# Editing a minibinder against a DprA winged helix domain

Our target is the DprA winged helix domain-containing protein from Burkholderiales.

Target sequence: MDAQSPSREVAAAAEVIRQHLLQHPQASDTAEGIQRWWVLPQLGEVSLQVVEAALALLETEGVIQRLQQAWAPTAYLAARPQGEGRRPTDH

Starting binder: SPPAPRTFRIEIKSKKYGILNITLPVEELSEANARESARAMREEYGSSEEDVERVLASFRAALQ

Every verdict on binding comes from assessing the interface in a predicted structure, so structures and outcomes alike are computed, not measured.

## Step 1: L20T and T23K

We begin with L20T and T23K, and the result is a large predicted loss. Both sit on the binder's second strand, where Leu20 rests against target Leu67 and Thr23 hydrogen-bonds to target Asp29. You might expect lysine to suit that aspartate, but the variant cannot be placed reliably, so its contacts are unknown. The starting sequence remains our working design.

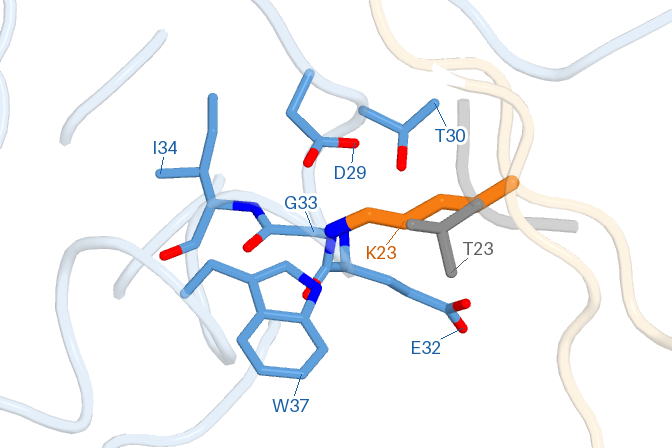
T23K laid onto the earlier pose, with the old side chain gray, the new one orange and target residues, including Asp29 and Trp37, blue. Each close-up shows one of several predicted models, with close polar atoms joined by dashes; the text counts only contacts that most of the models share.

## Step 2: P2L and S37M

With P2L and S37M, computed binding goes up sharply. Binder position 2 makes no lasting contact either way. In the first helix, Met37 touches target Trp71 as the serine did, and binder Ile10 now reaches that ring too. The longer, nonpolar methionine plausibly completes a pocket for the tryptophan, though this step cannot separate the edits. We carry both forward.

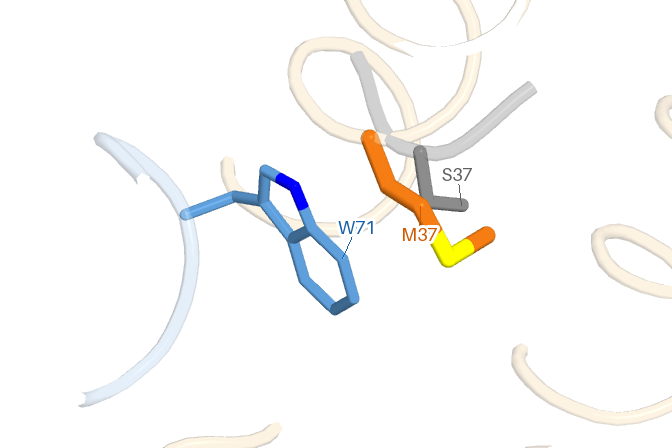
S37M beside target Trp71.

## Step 3: I10G, L20I and L24P

Together, I10G, L20I and L24P are predicted to be very harmful. No trustworthy pose emerges. Glycine deletes a side chain that met target Trp71, and proline removes a backbone hydrogen-bond donor from the binder's second strand, so the fold itself may suffer.

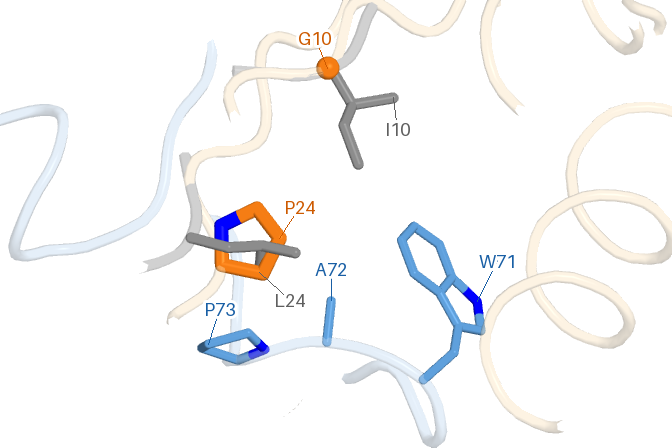
L24P and I10G with target Trp71, Ala72 and Pro73.

## Step 4: L20I, N33Y and F59M

Next come L20I, N33Y and F59M, computed to be strongly unfavorable. Binder Asn33 and Phe59 contact target Trp71 from different helices, while binder Leu20 meets target Leu67. Both patches change at once, and without a dependable pose we cannot assign the blame.

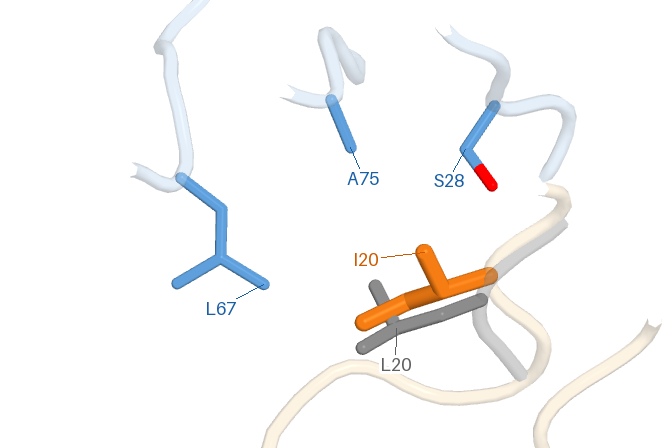
L20I with target Ser28, Leu67 and Ala75.

## Step 5: L20F, I22R and N33H

The variant with L20F, I22R and N33H is predicted to bind far more weakly. Its placement is again uncertain. Binder Ile22 normally lies against target Trp71, so one possible cost is putting a charge among the nonpolar side chains around that ring.

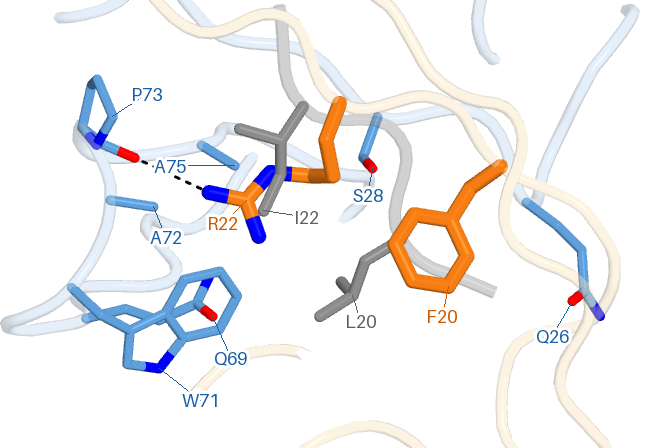
I22R and L20F with target residues including Ser28, Gln69 and Trp71.

## Step 6: L20Y and N21H

Now take L20Y and N21H: computed binding goes down steeply. Binder Tyr20 still meets target Leu67 and adds target Ser28, while binder His21 keeps the asparagine's backbone hydrogen bond to that serine. These contacts do not explain the drop.

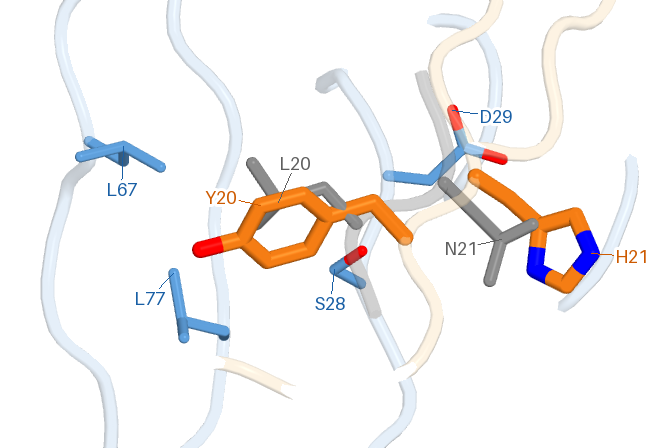
L20Y and N21H with target Ser28, Asp29, Leu67 and Leu77.

## Step 7: L24F and N33M

L24F with N33M gives a large predicted loss. Binder Phe24 presses against target Trp71, Ala72 and Pro73, which leucine only grazed. But look at the binder's other contacts with that tryptophan: Met33 hardly reaches it, Phe59 lets go, and Tyr45 loses its hydrogen bond. Extra packing on one side seems to come at the expense of the rest of the pocket.

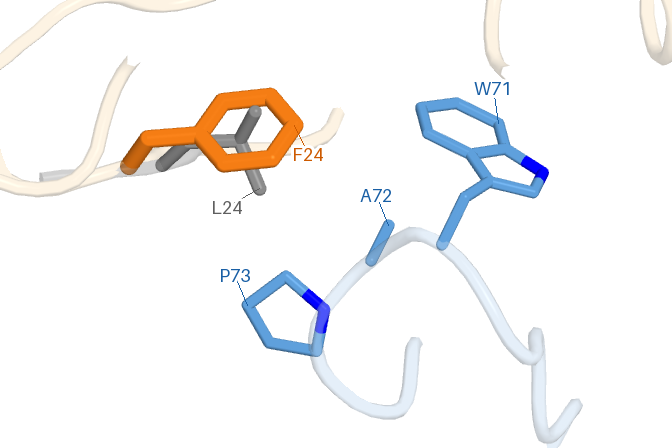
L24F beside target Trp71, Ala72 and Pro73.

## Step 8: R9I and I22N

R9I and I22N are predicted to be harmful. On the binder's first strand, Ile9 keeps arginine's contact with target Trp37 but cannot form its salt bridge to target Asp29. Binder Asn22 stays against target Trp71 and gains a hydrogen bond to target Gln69, apparently too little to repay the lost charge pair and nonpolar surface.

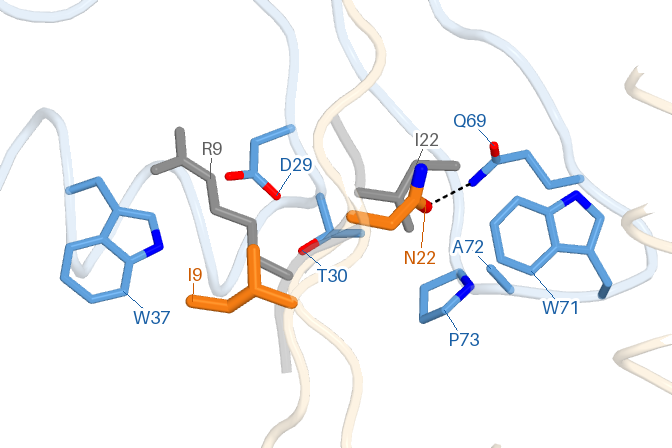
I22N and R9I with target residues including Asp29, Trp37, Gln69 and Trp71.

## Step 9: L20V and A40Q

L20V plus A40Q is computed to be highly unfavorable. The binder's shorter Val20 only brushes target Leu67. In its first helix, Gln40 hydrogen-bonds to target Trp71, which alanine scarcely reached, while binder Tyr45 loses its own bond there. A tryptophan ring has just one NH to donate, so the two may compete.

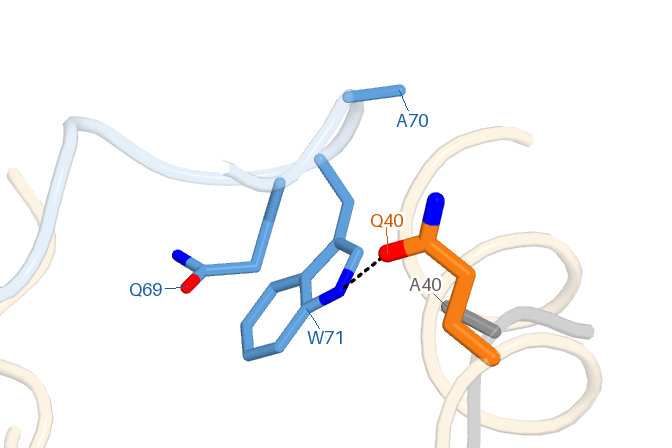
A40Q with target Gln69, Ala70 and Trp71.

## Step 10: I10V, L24Q and M37V

With I10V, L24Q and M37V, computed binding goes down a long way. Binder Gln24 settles against target Pro73, and binder Val37 still touches target Trp71. However, the binder's Val10 no longer reaches that ring, and its Tyr45 loses the bond to target Gln69. Shortening two pocket residues probably loosens the fit.

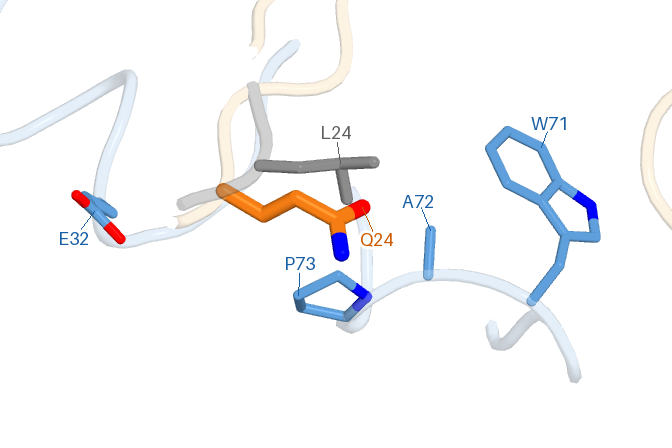
L24Q with target Glu32, Trp71, Ala72 and Pro73.

## Step 11: I19P, L24F and N33F

I19P, L24F and N33F bring a heavy predicted loss. There is no reliable complex to inspect. Binder positions 24 and 33 both border target Trp71, so two new rings might crowd it, but we cannot separate that from the proline's effect.

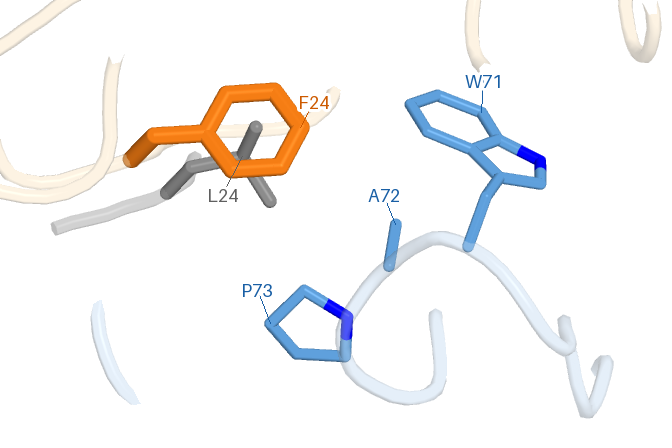
L24F with target Trp71, Ala72 and Pro73.

## Step 12: T7Q, I22F and F59I

Combining T7Q, I22F and F59I is predicted to be very harmful. Binder Thr7 only skims target Glu32 and Arg36, while the other edits swap two side chains that contact target Trp71. The new pose is unresolved, but perhaps the pocket needs a particular shape as well as nonpolar character.

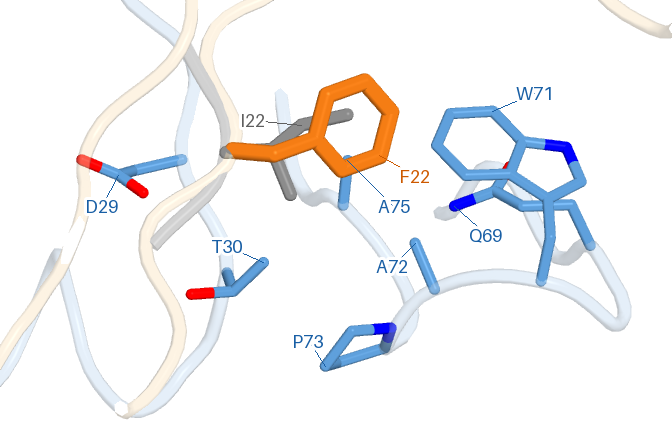
I22F with target residues including Thr30, Gln69 and Trp71.

## Step 13: R9K and A40W

After R9K and A40W, the design is predicted to bind more weakly. Binder Trp40 spreads along the target from Gln68 to Trp71, covering much more than alanine did. Binder Lys9 still touches target Trp37 but, despite its charge, loses the salt bridge to target Asp29. That may outweigh the added packing.

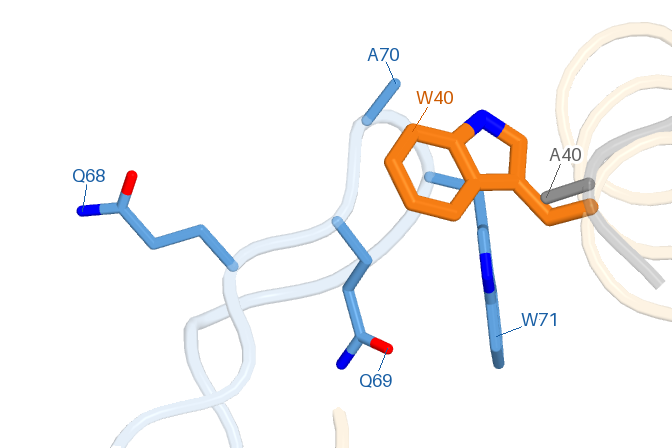
A40W with target Gln68, Gln69, Ala70 and Trp71.

## Step 14: R35E, M37S and L63R

R35E, M37S and L63R produce a large predicted loss. Binder positions 35 and 63 have no stable target contact before or after. With serine back at 37, binder Ile10 leaves target Trp71, although binder Asn33 gains a hydrogen bond to that residue's backbone. This mirrors step 2 and supports the case for methionine.

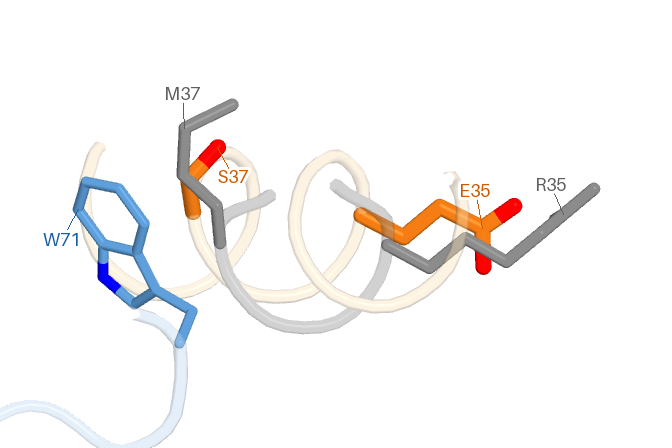
M37S and R35E with target Trp71.

## Step 15: I19P, E28Y and R35E

I19P, E28Y and R35E produce a predicted gain. In a binder loop, Glu28 made no lasting contact, whereas Tyr28 lies against target Trp71, Ala72 and Pro73, a surface well suited to an aromatic ring. Binder Pro19 rests on target Gln26, which isoleucine only grazed, and binder Glu35 stays out of the interface.

Nearby, the binder's Leu24 and Pro25 now engage target Trp71 and Pro73, respectively. Tyrosine is a tempting explanation, but it is not tested alone. All three edits join the working design.

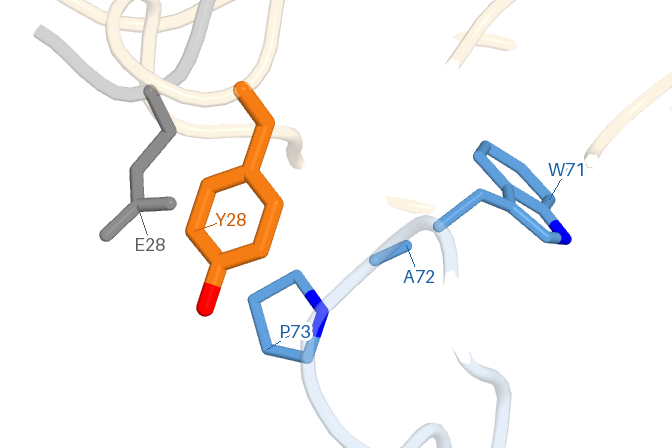
E28Y beside target Trp71, Ala72 and Pro73.

## Step 16: M37I and Q64R

M37I and Q64R are computed to be strongly unfavorable. The binder's terminal residue makes no steady contact in either form. Its Ile37 still meets target Trp71, yet contacts shift elsewhere: binder Thr7 loses a hydrogen bond to target Arg36, and binder Pro19 leaves target Gln26. A side chain branched near the backbone may seat the ring differently from flexible methionine.

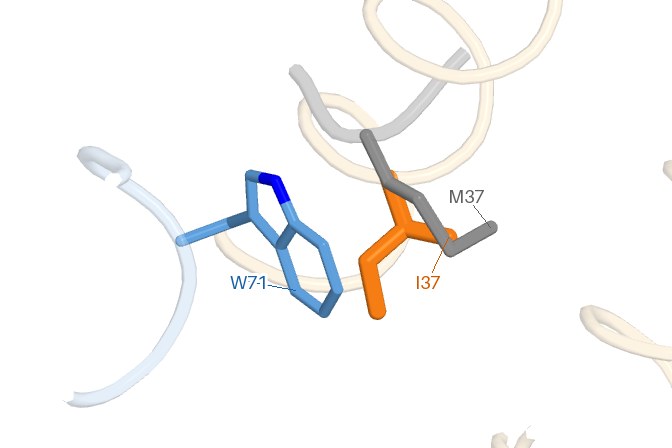
M37I beside target Trp71.

## Step 17: M37K and Y45Q

Make M37K and Y45Q, and computed binding goes down sharply. Binder Tyr45 does double duty, lying against target Leu67 while hydrogen-bonding to target Gln69 and Trp71. Glutamine hardly reaches any of them, and binder Lys37 only brushes the tryptophan. Both edits appear to open the pocket.

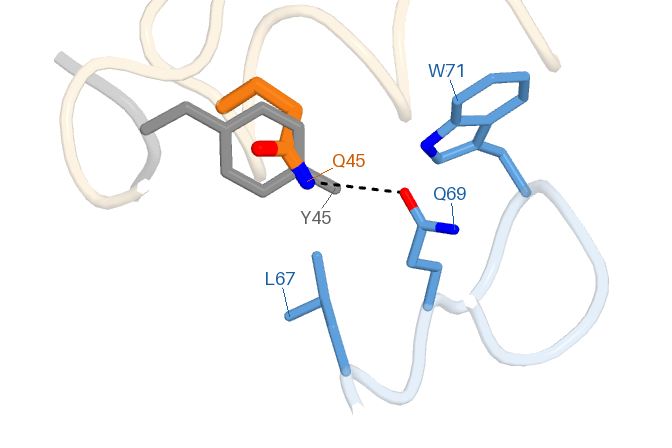
Y45Q with target Leu67, Gln69 and Trp71.

## Step 18: N33F and M37V

N33F with M37V is predicted to be very harmful. Both new side chains still contact target Trp71, but binder Leu24 shifts from that ring to target Pro73, and the contacts with target Arg36 and Gln26 disappear. New contacts elsewhere, including a hydrogen bond to target Trp37, apparently do not compensate.

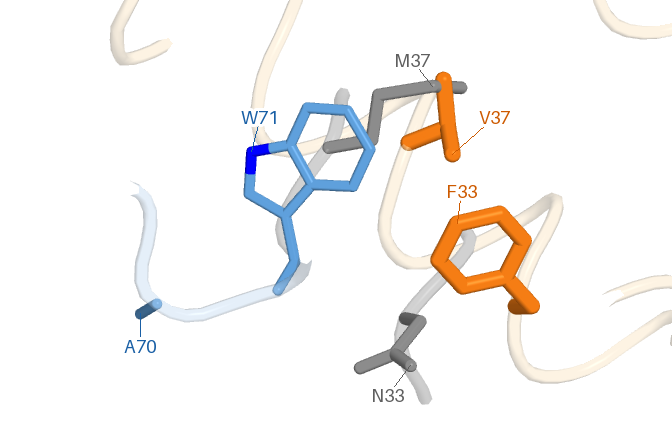
N33F and M37V with target Ala70 and Trp71.

## Step 19: P19L, L20G and Y28T

With P19L, L20G and Y28T, the design is predicted to bind much more weakly. Binder Leu19 takes over the contact with target Leu67, binder Gly20 makes a backbone hydrogen bond to target Ser28, and binder Asn21 loses its backbone pairing with target Asp29. This suggests the strand has slipped. Meanwhile, binder Thr28 keeps only a faint touch on target Pro73.

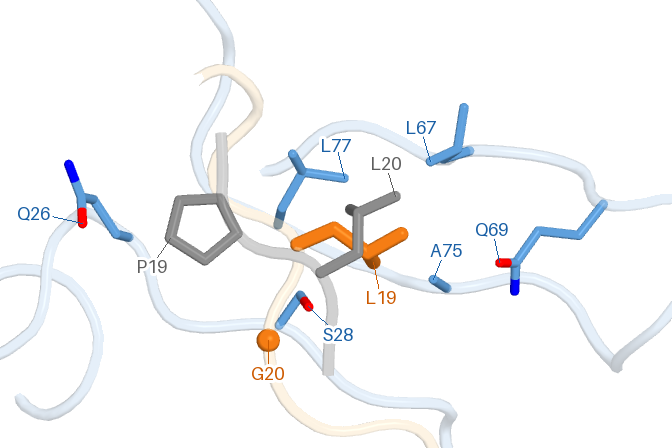
P19L and L20G with target residues including Gln26, Ser28 and Leu67.

## What this target wants

The best design overall carries P2L and S37M from step 2, plus I19P, E28Y and R35E from step 15. It is a large predicted gain over the start, with a confidently modelled interface.

Final binder: SLPAPRTFRIEIKSKKYGPLNITLPVEYLSEANAEEMARAMREEYGSSEEDVERVLASFRAALQ

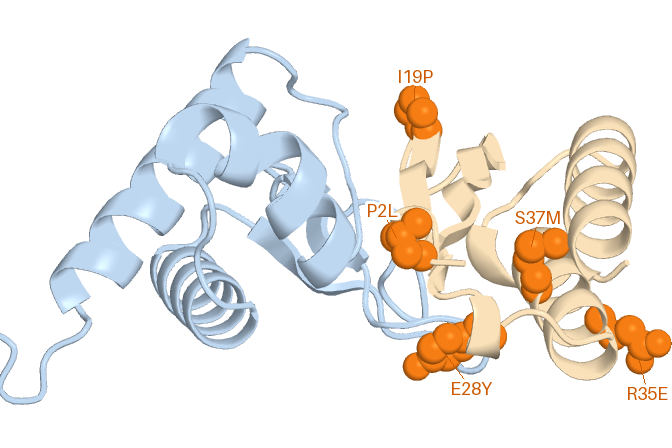
The final complex, with the target pale blue, the binder pale orange and side chains that differ from the start as orange spheres.

Above all, the predictions favor a fitted pocket around target Trp71. The binder lines it with nonpolar Ile10, Ile12, Ile22, Leu24, Met37 and Phe59, joined by Asn33 and Glu36. Flexible methionine looks best at 37, since every variant replacing it with serine, valine, isoleucine or lysine fares much worse, though always alongside other edits. Two binder tyrosines extend the pocket: Tyr28 covers target Trp71 through Pro73, and Tyr45 links target Leu67, Gln69 and Trp71.

The predictions also favor keeping the binder's second strand in place, with Asn21 and Thr23 making backbone hydrogen bonds along target Ser28 to Thr30, and binder Leu20 against target Leu67. At the edges, the binder's Thr7, Tyr17 and Pro19 meet target Arg36, Leu77 and Gln26, respectively.

Because the edits come in groups, the warnings are inferences. On the binder, the predictions argue against replacing Leu20 or Arg9, shrinking or charging the pocket lining, adding bulk at 24 or 33, and disturbing the hydrogen bonds of Tyr45. They favor new contacts that leave the existing pocket and strand pairing intact.